# Antibody substitutions against a phage-related protein from Nitrobacteraceae

Target, a phage-related protein from Nitrobacteraceae: MWTYRCYDDGGSLNLWQRWYDATTTAQGSHSSVFDNLEGRDVWKKPYSDILDKKNKIIEIRLTDAAKIEWRVLGFYGTARREFIVVAICNHKQKVYDPADVKKTAVKRKKEIEANPKKALACVRPT

Starting antibody Fv, numbered sequentially along each chain: VH: EVQLVESGGGLIQPGGSLRLSCAASGFTLSSYEMSWVRQAPGKGLEWVSVITGFGFTRYADSVKGRFTISRDNSKNTLYLQMSSLRAEDTAVYYCARLSSSFSDYWGQGTMVTVSS VL: DIQMTQSPFTLSASVGDRVTITCRASQSINKVLNWYQQKPGKAPKLLIYAASNLQSGVPSRFSGSESGTDFTLTISSLQPEDFATYYCQQSKYYPMTFGQGTKVEIK

All structures and binding outcomes here are computed rather than measured.

## Heavy-chain F54D

Is heavy-chain F54D predicted to improve on the starting design? No, it is a large step backward. In CDR-H2, F54 rests against target W43, K44, S48, D49, I50, I58 and Y76. The mutant cannot be placed reliably, probably because a short, charged aspartate suits this partly hydrophobic pocket poorly.

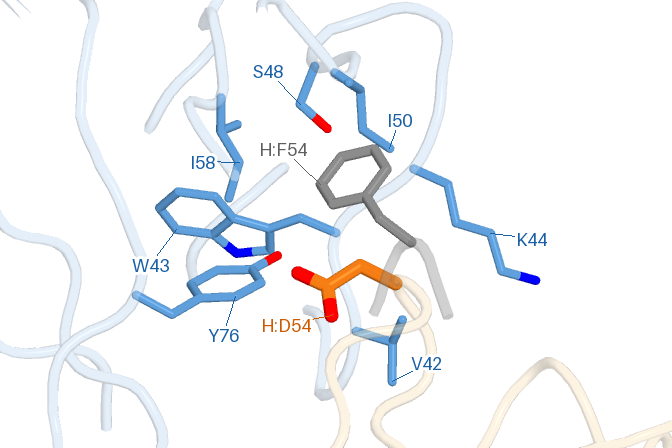
Heavy-chain F54D overlaid on the starting pose near target W43, I50 and Y76, with the old side chain gray, the new one orange and target residues blue. Dashes in these pictures mark polar contacts in a single prediction; the text counts only contacts that most of the models share.

## Heavy-chain E33R/light-chain Y94F

Does heavy-chain E33R/light-chain Y94F leave predicted binding unchanged? No, it drops sharply. Heavy-chain E33 forms a salt bridge with target R80, while light-chain Y94 lies against R80 and shares a backbone hydrogen bond with target T78. The mutant's binding geometry is uncertain. Facing R80 with another arginine could cause repulsion, but this pair cannot separate the two substitutions' effects.

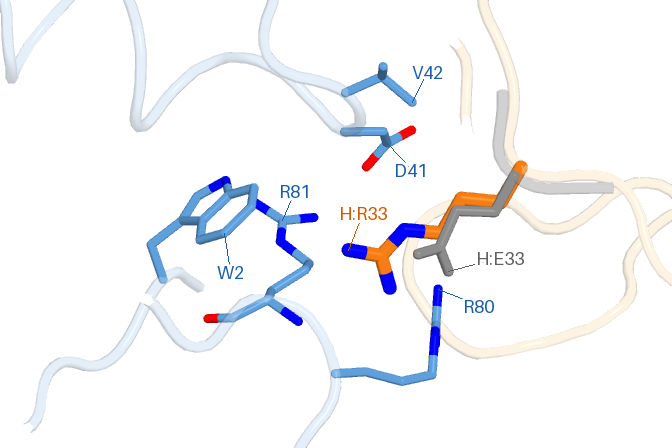
Heavy-chain E33R overlaid on the starting pose near target D41, R80 and R81.

## Heavy-chain F54A

Does heavy-chain F54A retain, exceed or fall short of the incumbent's predicted binding? It falls far short. Alanine removes the ring that contacts target I50, I58 and Y76, and no dependable complex emerges. Since alanine adds no charge, the pocket appears to need filling.

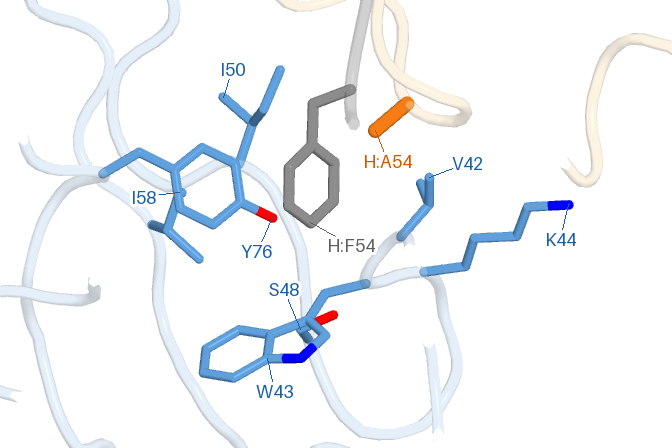
Heavy-chain F54A overlaid on the starting pose near target I50, I58 and Y76.

## Heavy-chain S31P

Is heavy-chain S31P expected to beat the incumbent? No, it is much worse. S31 in CDR-H1 hydrogen-bonds to target K44, whereas the mutant has no trustworthy placement. Proline lacks a polar side chain and constrains the backbone, and either could disturb this contact.

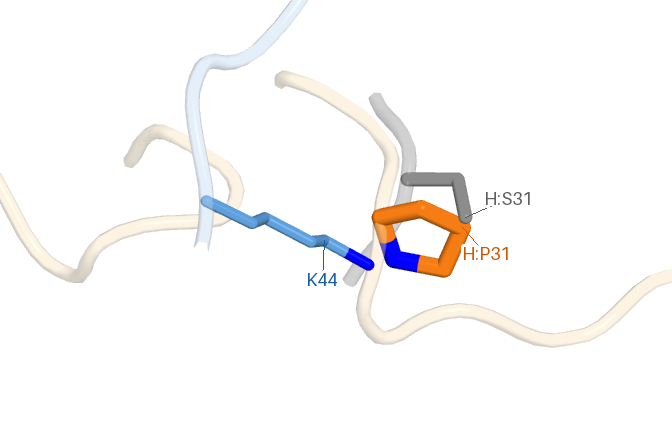
Heavy-chain S31P overlaid on the starting pose beside target K44.

## Heavy-chain S99F

Does modelled binding stay the same with heavy-chain S99F? No, it falls steeply. S99 in CDR-H3 only grazes target D41, and with phenylalanine the model finds no convincing arrangement. Little direct contact is at stake, so the ring may crowd the interface or reshape the loop.

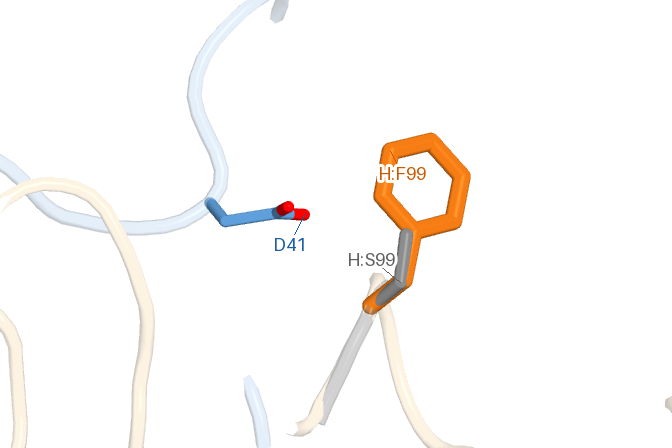
Heavy-chain S99F overlaid on the starting pose beside target D41.

## Heavy-chain T52I

Does heavy-chain T52I match, exceed or trail the incumbent's predicted binding? It exceeds it by a wide margin and becomes the incumbent. T52 in CDR-H2 has no consistent target contact, and isoleucine just brushes target Y76. So light a touch does not explain the gain, though a more hydrophobic side chain might support the loop carrying heavy-chain F54 and F56.

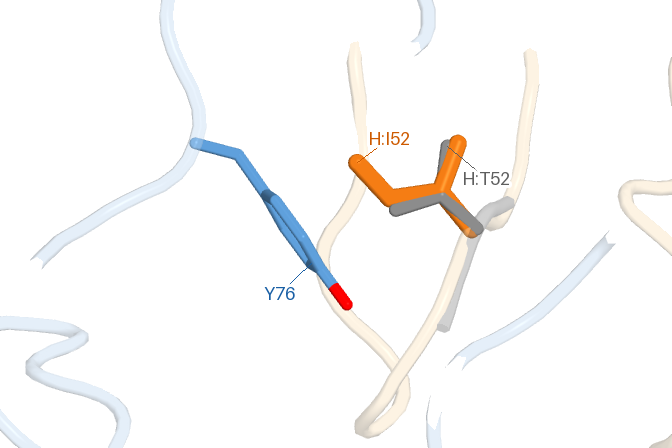
Heavy-chain T52I beside target Y76.

## Heavy-chain S101D

Is heavy-chain S101D a predicted improvement on the T52I incumbent? Yes, and it is carried forward. Serine at this CDR-H3 position scarcely reaches target R80, but aspartate forms a salt bridge with it. Negative charge plausibly suits a target loop with adjacent arginines, R80 and R81.

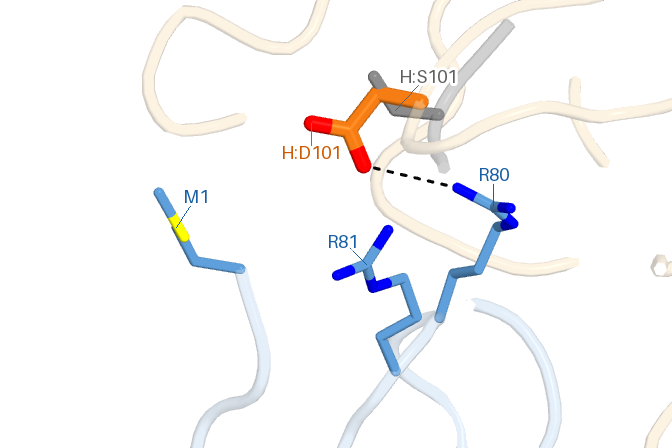
Heavy-chain S101D near target M1, R80 and R81.

## Heavy-chain G53I

Is computed binding unaffected by heavy-chain G53I? No, it declines greatly. G53 in CDR-H2 skims target V42, W43 and Y76, and the mutant's position on the target is unresolved. Isoleucine may be too bulky here, or the loop may need glycine's backbone freedom.

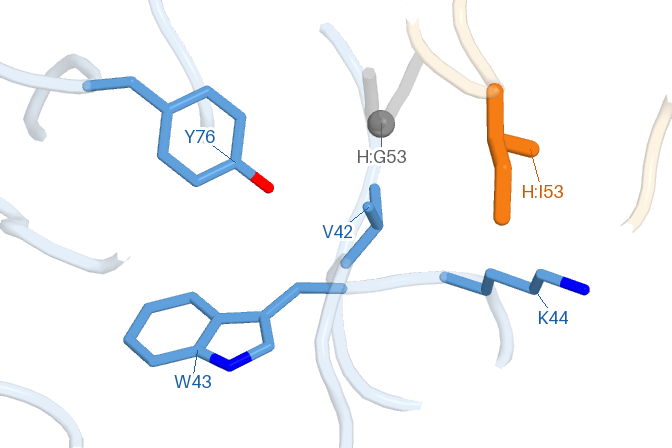
Heavy-chain G53I near target V42, W43, K44 and Y76.

## Heavy-chain S100R

Does heavy-chain S100R retain, exceed or fall short of the incumbent's expected binding? It roughly retains it, so the incumbent stays. Arginine keeps this CDR-H3 position's backbone hydrogen bonds to target D41 and R80 but loses serine's bond to R81. Light-chain M96 gains contact with R80 as heavy-chain L98 loses it. The backbone seems to matter most.

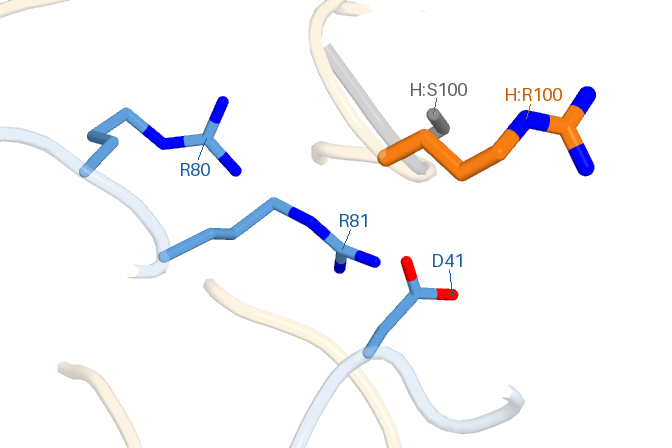
Heavy-chain S100R near target D41, R80 and R81.

## Heavy-chain S31D/F54H

Is heavy-chain S31D/F54H predicted to improve on the incumbent? Yes, and both substitutions join T52I/S101D. D31 turns a hydrogen bond with target K44 into a salt bridge, and heavy-chain S30 gains a hydrogen bond to that lysine.

Like phenylalanine, H54 sits against target S48, D49, I50, I58 and Y76. It gives up packing against W43 and K44 but hydrogen-bonds to S48, Y76 and the W43 backbone. A polar ring may both fill the pocket and satisfy its polar groups, although neither substitution can be credited alone.

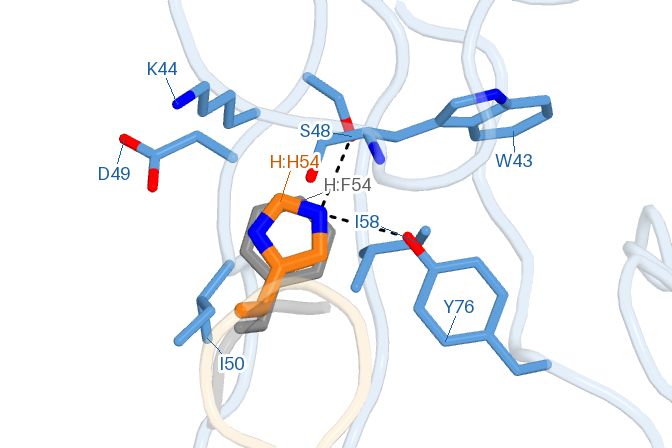
Heavy-chain F54H among target W43, S48, I50, I58 and Y76.

## Heavy-chain S100G

Does heavy-chain S100G leave predicted binding unchanged? Yes, essentially, and it is not adopted. The backbone hydrogen bonds to target D41 and R80 survive without a side chain, which likely explains the tolerance. Light-chain M96 picks up packing against R80, while heavy-chain E33 loses it.

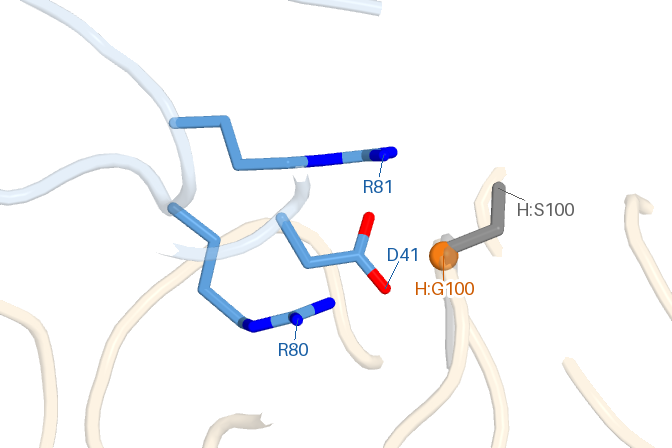
Heavy-chain S100G near target D41, R80 and R81.

## Heavy-chain S30D

Does heavy-chain S30D equal, exceed or trail the incumbent's modelled binding? It about equals it, and serine stays. The CDR-H1 hydrogen bond to target K44 becomes a salt bridge, and packing against target R80 again shifts from heavy-chain E33 to light-chain M96. With heavy-chain D31 already paired to K44, a second acid may add little.

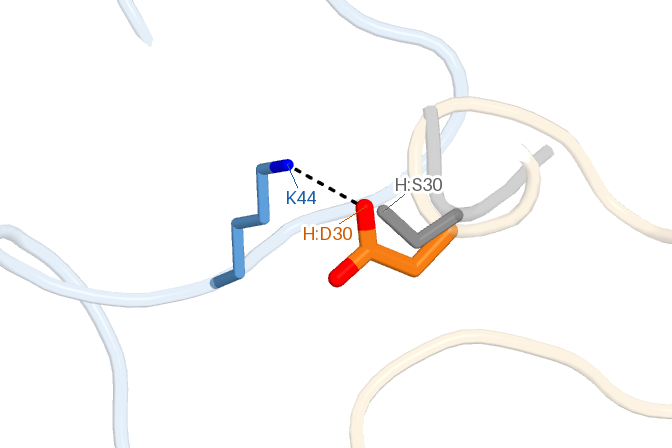
Heavy-chain S30D beside target K44.

## Heavy-chain S100R with S31D/F54H present

Is heavy-chain S100R a predicted improvement now that the incumbent carries S31D/F54H? No, the two are roughly equal, and the incumbent remains. Backbone bonds to target D41 and R80 persist, with the same exchange of heavy-chain E33 packing for light-chain M96. Serine, glycine and arginine all appear to serve here.

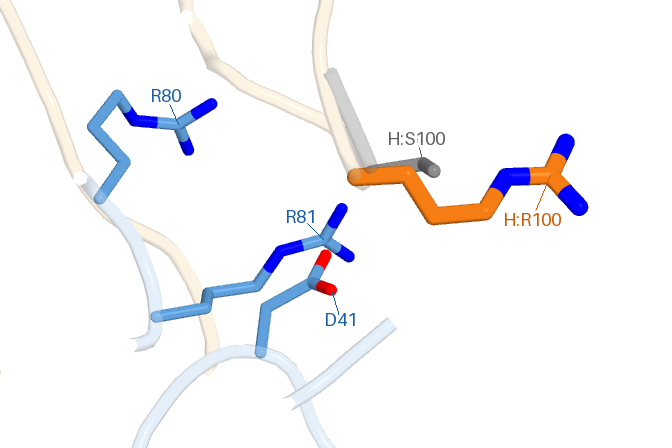
Heavy-chain S100R near target D41, R80 and R81.

## Light-chain Y94F

Does light-chain Y94F alone leave computed binding unchanged? No, it goes down, and tyrosine is kept. This CDR-L3 ring still lies against target R80, but the backbone hydrogen bond to target T78 disappears. The hydroxyl does not make that bond, so it may help position the loop indirectly. Heavy-chain E33 also loses packing against R80, though that happens in neutral mutants too.

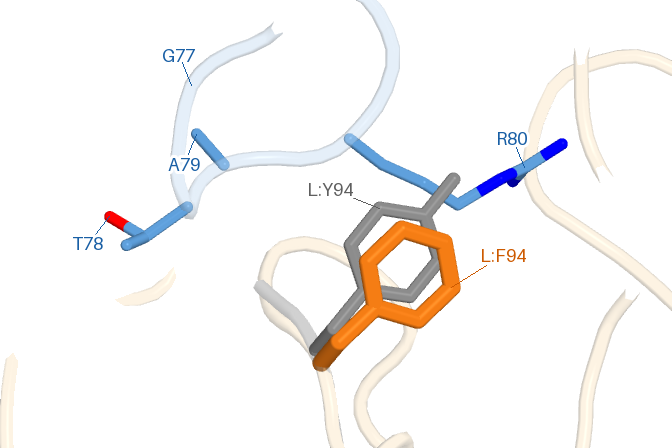
Light-chain Y94F near target G77, T78, A79 and R80.

## The final design

The best design carries heavy-chain S31D/T52I/F54H/S101D. It is predicted to bind far better than the start, with a confidently modelled interface.

Final sequence: VH: EVQLVESGGGLIQPGGSLRLSCAASGFTLSDYEMSWVRQAPGKGLEWVSVIIGHGFTRYADSVKGRFTISRDNSKNTLYLQMSSLRAEDTAVYYCARLSSDFSDYWGQGTMVTVSS VL: DIQMTQSPFTLSASVGDRVTITCRASQSINKVLNWYQQKPGKAPKLLIYAASNLQSGVPSRFSGSESGTDFTLTISSLQPEDFATYYCQQSKYYPMTFGQGTKVEIK

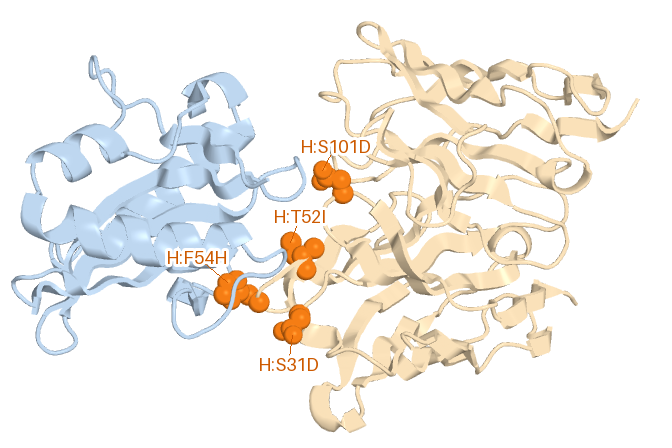
The final complex, with the target pale blue, the antibody pale orange and substituted side chains as orange spheres.

## What does this target want from a binder?

The predictions favor acidic partners for the target's basic residues: heavy-chain E33 and D101 at R80, with D101 also reaching R81, and heavy-chain D31 at K44. Heavy-chain L98 and light-chain Y94 pack against R80, while light-chain K92 and Y94 and heavy-chain S100 make backbone hydrogen bonds to the target.

At the target's I50, I58 and Y76 patch, they favor rings at heavy-chain 54 and 56, supported by hydrophobic I52. Histidine at 54 is favored together with D31. Heavy-chain 100 tolerates varied side chains, and an extra acid at heavy-chain 30 brings no clear gain.

They disfavor aspartate or alanine at heavy-chain 54, proline at 31, and bulky replacements for G53 or S99. Light-chain Y94 is best left with its hydroxyl, and heavy-chain E33R, seen only alongside Y94F, remains suspect.